The target is a DUF4258 domain-containing protein from Saccharibacillus.

Target sequence: MIKSGGVDSEVIAAHLKEALEQNRLLLTERAERDMERAHFDDEMLSEFLRTPRRIDKYEGRRDNGCSYILYGVRTTRAVVSVHDGYVTLVCLKHNPFPAVG

Starting nanobody, numbered sequentially along its chain: EVQLVESGGGVVQPGRSLRLSCAASGFFFGSYTMHWVRQAPGKGLEWIGNIQPYGTTNYNPSLKSLVTISRDDSTNTLYLQMNSLRAEDTAIYYCARGGGYDSKPTSDIGELKYWGKGTLVTVSS

This is the structural model for those sequences.
């Protein structure tokens, strides 16, 4: 069960899955750079978007689509925008390395 | 891994039409501008056109009336429709991946990093 931070997480999760299935996922240049720097490939992104652990509304957007922050395992976070059946990955943060020990 | 595979080439008579396909894999196809480029025997690369996310197309002005580029994002496939083919259309046809959806459009083929191996079209009587 996806935890909610004041948003209907089931609806947003469905939009994420549908966008992946329909090839309606858009990546900003910022998101592409974030993924490259974090060694976060397309397969990892697909898995993250299918199984987010938490979805919150991302405050800082006012018009045209809604923005959400997605949380996953290993401190992965991403901001997405949902609009007109598309999902845009705006940015992402992921630690590519386990703790050095 | 980004992979692009062209198909649909072959020998075709002048005046006929031909549709080429480019099967894409290893990336989120719908997020990228896709290009068609050709190379006639003994000549340099010639940009044919591109198609952006959401379907906006741009064409080489000299080929605009002869070609149509389309995409089917649900099947990760790029298409080139060519009509009224002439002997000078004999070439190897390549698909190539351009920039992401928020990148500035370009017709500069020197900036394209991911190319297919091409499919040969021979227009002959």
């Amino acid at each position: 069960m996806i935890k909610s931070g004041g948003v209907d997480s089931e609806v947003i999760a469905a939009h994420l899955k549908e966008a992946l299935e329909q090839n309606r996922l858009l990546l900003t240049e910022r998101a592409e750079r974030d993924m490259e720097r974090a060694h976060f490939d397309d397969e990892m992104l697909s898995e993250f978007l299918r199984t987010p652990r938490r979805i919150d509304k991302y405050e800082g957007r006012r018009d045209n689509g809604c923005s959400y922050i997605l949380y996953g395992v290993r401190t992965t976070r991403a901001v997405v925008s949902v609009h007109d059946g598309y999902v845009t990955l705006v940015c992402l943060k992921h630690n590519p390395f386990p703790a050095v020990g | 891994e980004v992979q692009l595979v062209e198909s649909g080439g072959g020998v075709v008579q002048p005046g006929r039409s031909l549709r080429l396909s480019c099967a894409a894999s290893g990336f989120f196809f719908g997020s990228y501008t896709m290009h068609w480029v050709r190379q006639a025997p003994g000549k340099g690369l010639e940009w044919i056109g591109n198609i952006q996310p959401y379907g906006t197309t741009n064409y080489n002005p000299s080929l605009k009336s002869l070609v149509t580029i389309s995409r089917d994002d649900s099947t990760n496939t790029l298409y080139l429709q060519m009509n009224s083919l002439r002997a000078e259309d004999t070439a190897i046809y390549y698909c190539a991946r351009g920039g992401g959806y928020d990148s500035k459009p370009t017709s500069d083929i020197g900036e394209l990093k991911y190319w297919g191996k091409g499919t040969l079209v021979t227009v002959s009587s």

All structures and binding effects described here come from computation, not from measurement.

## Candidate 1: Y54L+S103A

In the starting binder, our first parent, Tyr54 of CDR2 rests against target Leu26 and Tyr86, while Ser103 of CDR3 hydrogen-bonds to target Glu29. How would Y54L+S103A change engagement with the target?

It greatly weakens predicted engagement, and no reliable bound arrangement emerges. An aromatic ring and a hydrogen bond disappear together, so neither replacement can be blamed alone.

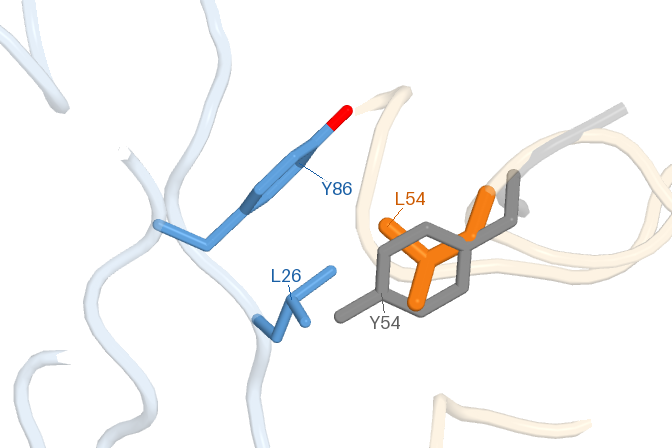
Y54L beside target Leu26 and Tyr86, with the old side chain in gray, the new one in orange and target residues in blue. In every panel, a dashed line is a polar contact in that particular model; the description keeps to bonds found in a majority of the models.

## Candidate 2: Q52K+Y54G

Binder Gln52, also in CDR2, makes no lasting target contact, whereas Tyr54 lies against target Leu26 and Tyr86. What verdict describes the predicted binding consequence of Q52K+Y54G?

Decline, and a steep one, with no dependable complex to inspect. Glycine removes the side chain and may loosen the loop, though the added charge at 52 could also matter.

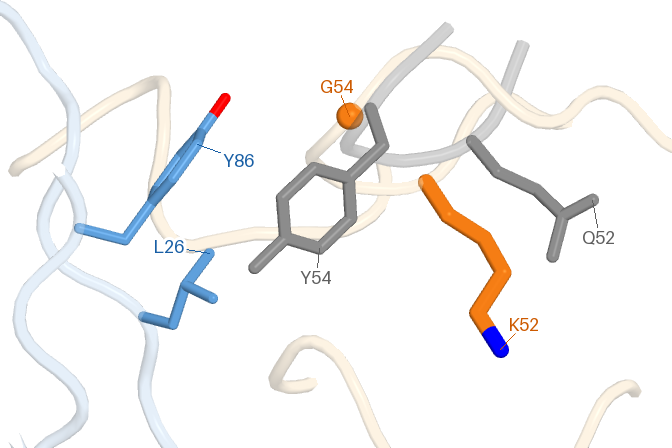
Y54G and Q52K, with target Leu26 and Tyr86.

## Candidate 3: S31T+G100K

Ser31 in CDR1 touches target Leu26 and hydrogen-bonds to the backbone of target Leu27. Gly100 in CDR3 just grazes target Glu32. If the binder carried S31T+G100K, would binding get stronger?

No, it is predicted to become much weaker, and the binder's placement is uncertain. Lysine near a glutamate looks attractive, but both replacements add bulk where space may be limited.

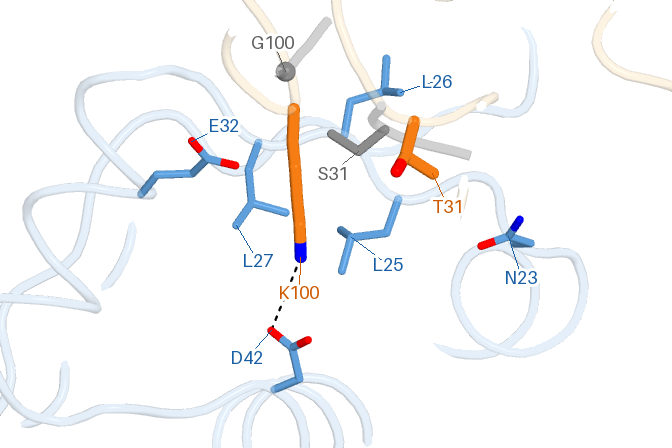
S31T and G100K, with target residues including Leu26, Leu27 and Glu32.

## Candidate 4: G100P

With no side chain, binder Gly100 makes only slight contact with target Glu32. How would G100P alone change engagement?

It leaves predicted engagement about the same, so the parent stays. Pro100 fits against target Thr28, Glu29 and Glu32, and binder Arg97 gains a salt bridge to that Glu32. However, binder Phe28 loses contact with target Leu27, and binder Ser103 trades its hydrogen bond to target Glu29 for simple packing. The gains and losses may cancel.

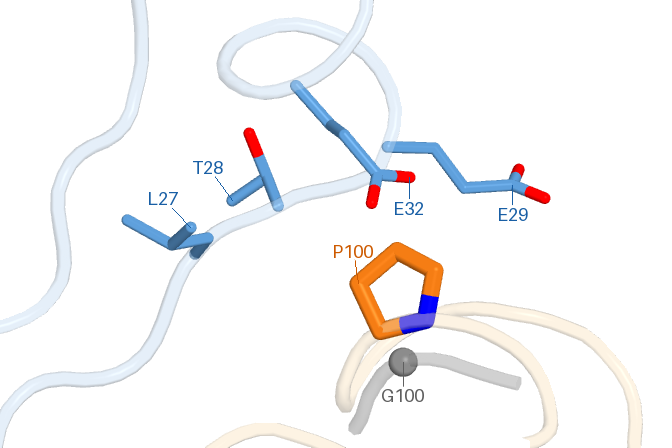
G100P beside target Leu27, Thr28, Glu29 and Glu32.

## Candidate 5: Y32M+Y101I

Tyr32 in CDR1 both touches and hydrogen-bonds to target Glu32. Tyr101 in CDR3 lies against target Leu26, Thr28 and Thr88. What does Y32M+Y101I do to binding?

Decline is the prediction, by a wide margin, and the binder finds no convincing position. Methionine and isoleucine are hydrophobic but supply neither flat rings nor hydroxyls, which one or both sites may need.

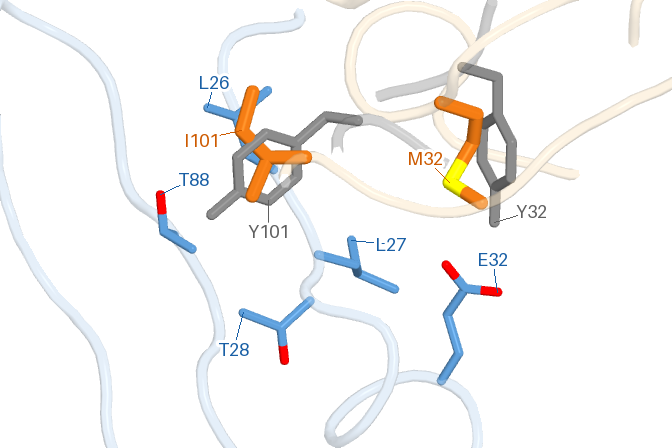
Y101I and Y32M, with target residues including Leu26, Thr28, Glu32 and Thr88.

## Candidate 6: Y54F+I109P

Binder Tyr54 contacts target Leu26 and Tyr86, while Ile109 in CDR3 has no regular partner on the target. Would a binder carrying Y54F+I109P hold more tightly?

No, its computed binding is far weaker, with no trustworthy pose. Phenylalanine keeps the ring but lacks a polar tip, and proline restricts the backbone. Either change, or their combination, could be responsible.

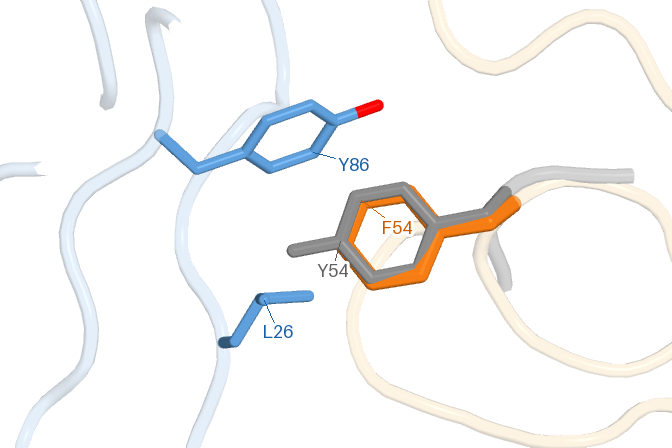
Y54F beside target Leu26 and Tyr86.

## Candidate 7: F27Y+Y101P

Phe27 in CDR1 brushes target Asp42, and binder Tyr101 meets target Leu26, Thr28 and Thr88. How would F27Y+Y101P affect engagement?

It sharply weakens modelled engagement, leaving the complex unresolved. Proline removes both the ring and the backbone NH at 101. That is chemically more drastic than adding a hydroxyl at 27, but the two effects are not separated here.

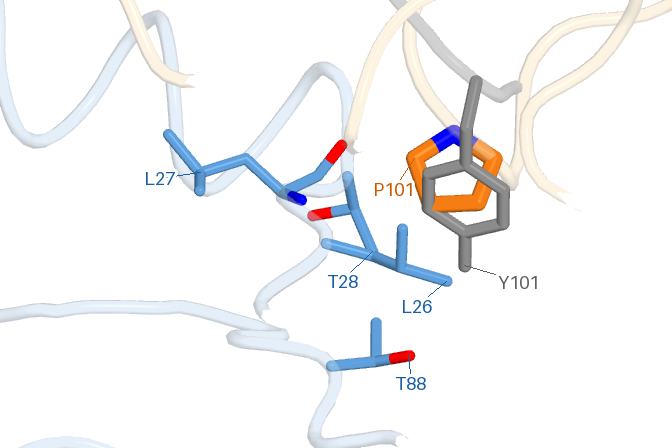
Y101P beside target Leu26, Leu27, Thr28 and Thr88.

## Candidate 8: F27K+S31V

Binder Phe27 only just reaches target Asp42, while binder Ser31 touches target Leu26 and bonds to the backbone of target Leu27. Which word sums up the effect of F27K+S31V?

Decline, predicted to be severe. No clear pose shows whether the lysine reaches the aspartate. Valine cannot make serine's side-chain hydrogen bond, a plausible cost alongside the loss of the ring at 27.

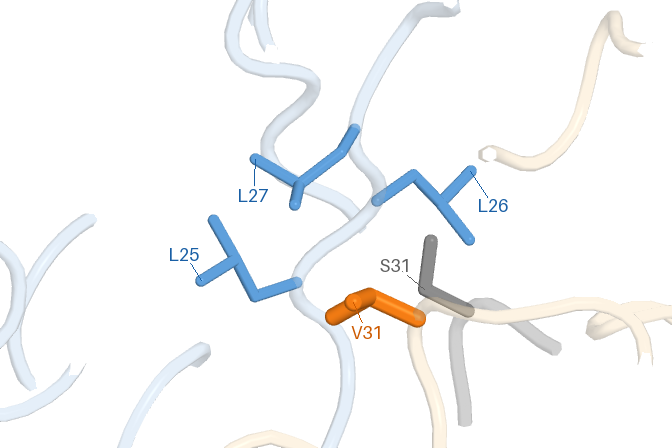
S31V beside target Leu25, Leu26 and Leu27.

## Candidate 9: S103Y

Binder Ser103 offers its hydroxyl to target Glu29. If the binder carried S103Y, which retains a hydroxyl, would binding get stronger?

No, it is expected to weaken greatly, and the binder cannot be placed with confidence. Tyrosine holds its hydroxyl much farther from the backbone, on a ring that may be too large for this site.

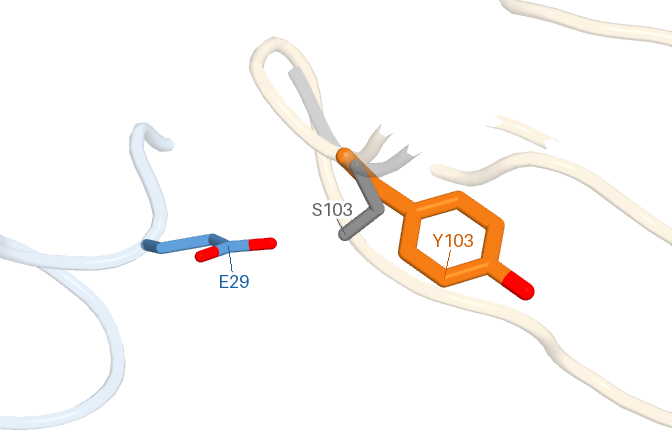
S103Y beside target Glu29.

## Candidate 10: Y54K+S103A

The parent still has Tyr54 against target Leu26 and Tyr86, and Ser103 bonded to target Glu29. How would Y54K+S103A change engagement?

It strengthens predicted engagement, and this candidate becomes the parent. Lys54 keeps contact with target Tyr86 but not Leu26, and Ala103 merely grazes target Glu29. The backbone of binder Gly30 gains a hydrogen bond to target Asn23, while binder Tyr101 loses contact with target Thr28.

Candidate 1 differs only in having leucine at 54, so lysine is clearly preferred to leucine there. Perhaps its flexible chain can lie along the target's ring while its charged end stays in water. The separate effect of S103A is unknown.

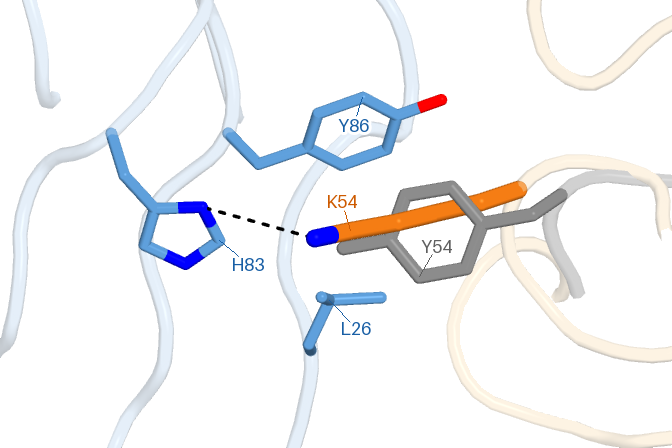
Y54K beside target Leu26, His83 and Tyr86.

## Candidate 11: Y32G+Y101R

In the new parent, Tyr32 touches and hydrogen-bonds to target Glu32, and Tyr101 rests on target Leu26 and Thr88. What verdict fits the binding consequence of Y32G+Y101R?

Decline, computed to be large, with no credible bound arrangement. Glycine gives up all the side-chain contacts at 32, and arginine brings charge to a partly hydrophobic patch. Either could be costly.

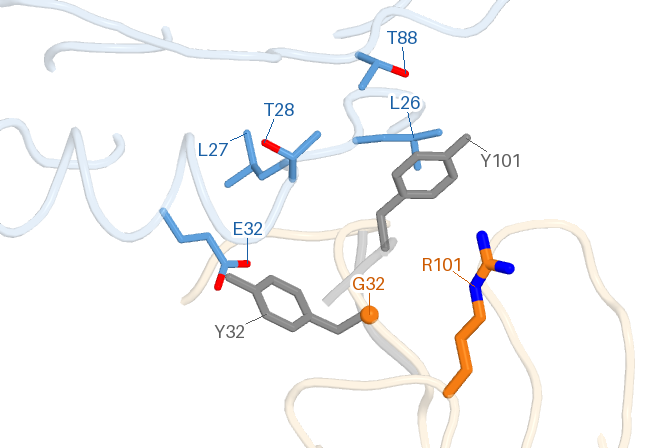
Y101R and Y32G laid onto the parent's pose, with target residues including Leu26, Glu32 and Thr88.

## Candidate 12: G100Y+Y101M

Binder Gly100 skims target Glu32, and its neighbor Tyr101 contacts target Leu26 and Thr88. Would G100Y+Y101M, which moves the aromatic ring back one position, strengthen binding?

No, predicted binding falls a long way, and no pose is well supported. A ring at 100 may crowd the target, while methionine may be a poor substitute for a flat surface at 101.

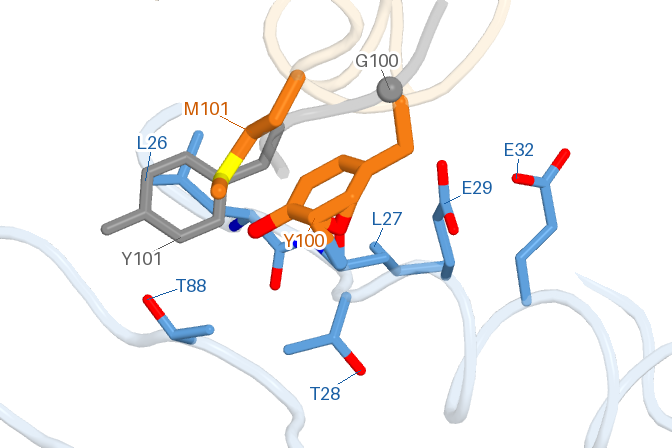
G100Y and Y101M, with target Leu26 through Glu29, Glu32 and Thr88.

## Candidate 13: Y101F

Binder Tyr101 sits against target Leu26 and Thr88. How would Y101F, which removes only its hydroxyl, change engagement?

It weakens modelled engagement, so the parent stays. Phe101 still touches target Leu26 and gains a backbone-to-backbone hydrogen bond with target Leu27, but loses target Thr88. CDR1 changes too, as Ser31 gives up its contacts with target Leu26 and Leu27. Binder Phe28 leaves target Leu27, meets target Leu20 and Ser46, and bonds through its backbone to target Asp42.

The hydroxyl may help seat the binder in a way these new contacts cannot make up for.

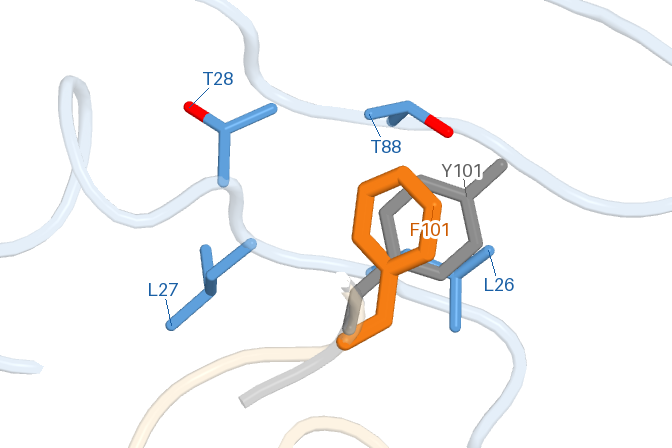
Y101F beside target Leu26, Leu27, Thr28 and Thr88.

## Candidate 14: F29V

Phe29 in CDR1 makes only glancing contact with target Asn23. What follows for binding from F29V?

Decline, and the predicted drop is large, with no settled position for the binder. So faint a contact does not explain this. The ring may instead support the shape of CDR1 from within.

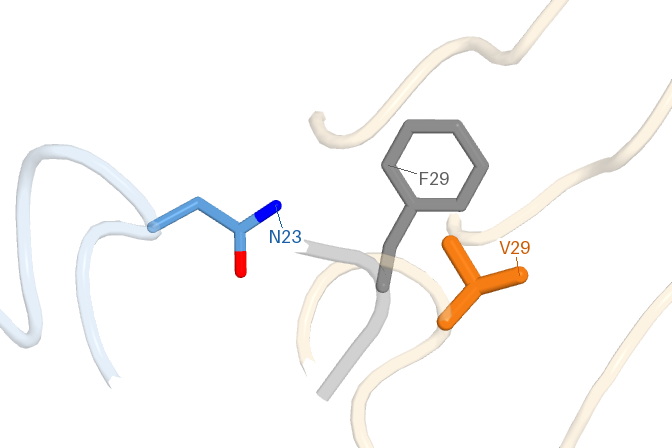
F29V beside target Asn23.

## Candidate 15: S31V+D102N

Binder Ser31 touches target Leu26 and bonds to the backbone of target Leu27. Asp102 in CDR3 contacts target Thr28 and Glu29, hydrogen-bonding to that glutamate's backbone despite their like charges. If the binder carried S31V+D102N, would binding get stronger?

No, it is predicted to be far weaker, and the complex is poorly defined. Asparagine should relieve the repulsion, but valine removes a hydrogen-bonding group. Candidate 8 shares S31V, which casts suspicion on that replacement without clearing D102N.

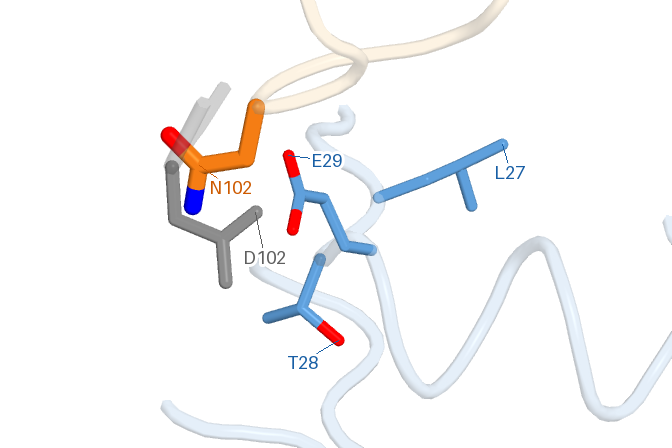
D102N beside target Leu27, Thr28 and Glu29.

## Candidate 16: G26E+G100P

Gly26 in CDR1 lightly touches target Asp42, as binder Gly100 does target Glu32. How would G26E+G100P change engagement?

It strengthens computed engagement, and both replacements pass into the new parent. Glu26 still only brushes target Asp42, whereas Pro100 nestles against target Thr28, Glu29 and Glu32. Binder Arg97 gains a salt bridge to target Glu32, and binder Tyr101 gains a hydrogen bond between its backbone and that of target Leu27. Binder Phe28 loses contact with that leucine.

Proline may hold CDR3 in a suitable shape. Yet G100P alone makes little difference in candidate 4, so the gain may depend on Glu26 or on the inherited Lys54 and Ala103.

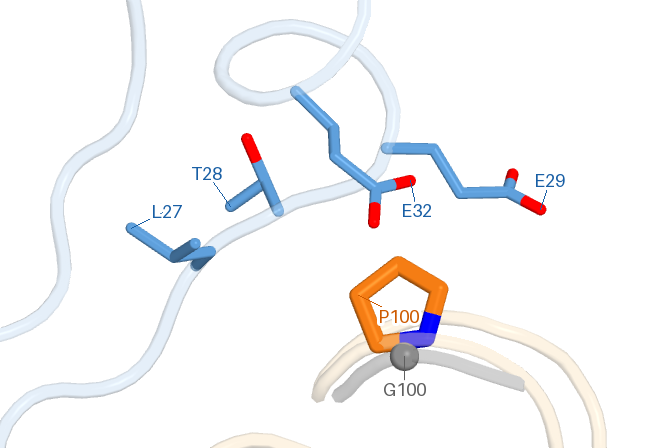
G100P with target Leu27, Thr28, Glu29 and Glu32.

## Candidate 17: I109P

Binder Ile109 lies in CDR3 without any persistent target contact. If the binder carried I109P, would binding get stronger?

Yes, it is predicted to get stronger, and the replacement is kept. Pro109 makes no steady contact either, but binder Ser31 switches its hydrogen bond from the backbone of target Leu27 to that of Leu25. The benefit is probably indirect, perhaps from a stiffer loop. The loss in candidate 6, which also carries I109P, may therefore reflect Y54F or the different parent.

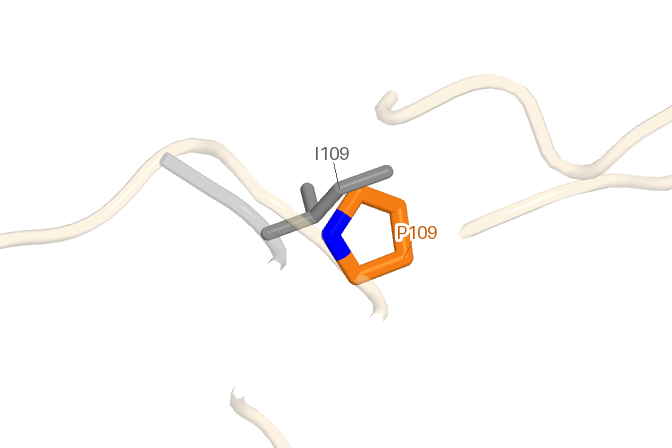
I109P, with no target residue near enough to be drawn.

## What the predictions favor

Candidate 17 is the best design overall, carrying G26E+Y54K+G100P+S103A+I109P. Its predicted binding is far better than that of the starting nanobody, and its interface is modelled with moderate confidence.

Final sequence: EVQLVESGGGVVQPGRSLRLSCAASEFFFGSYTMHWVRQAPGKGLEWIGNIQPKGTTNYNPSLKSLVTISRDDSTNTLYLQMNSLRAEDTAIYYCARGGPYDAKPTSDPGELKYWGKGTLVTVSS

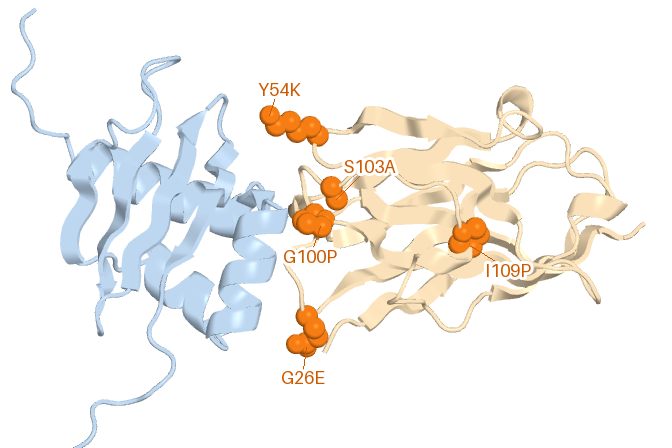
The whole final complex, with the target in pale blue, the binder in pale orange and side chains that differ from the start as orange spheres.

The predictions favor a binder that grips the target's Leu25 to Leu27 strand with both packing and hydrogen bonds to its backbone. In CDR1, a large hydrophobic Phe28 covers target Leu20, Leu25, Asp42 and Leu45, while a small, polar Ser31 bonds to the strand. In CDR3, position 101 meets target Leu26, Leu27 and Thr88, and tyrosine is preferred even to phenylalanine.

Polar contacts flank this center. Target Asn23 hydrogen-bonds with binder Gly30 and framework residues Asp73 and Asn76, and target Glu32 pairs with binder Tyr32 and Arg97. Compact binder residues, Pro100, Asp102 and Ala103, fit around the start of the target helix at Glu29. Against target Tyr86, binder position 54 does better with lysine than with leucine. Away from the contacts, proline at 109 helps in this background.

The predictions argue against a bulky ring at binder position 103, shrinking Phe29 to valine, or removing the Tyr101 hydroxyl. Less firmly, because the evidence comes from paired replacements, they also discourage branched side chains at 31, large ones at 100, and replacing Phe27 or Tyr32.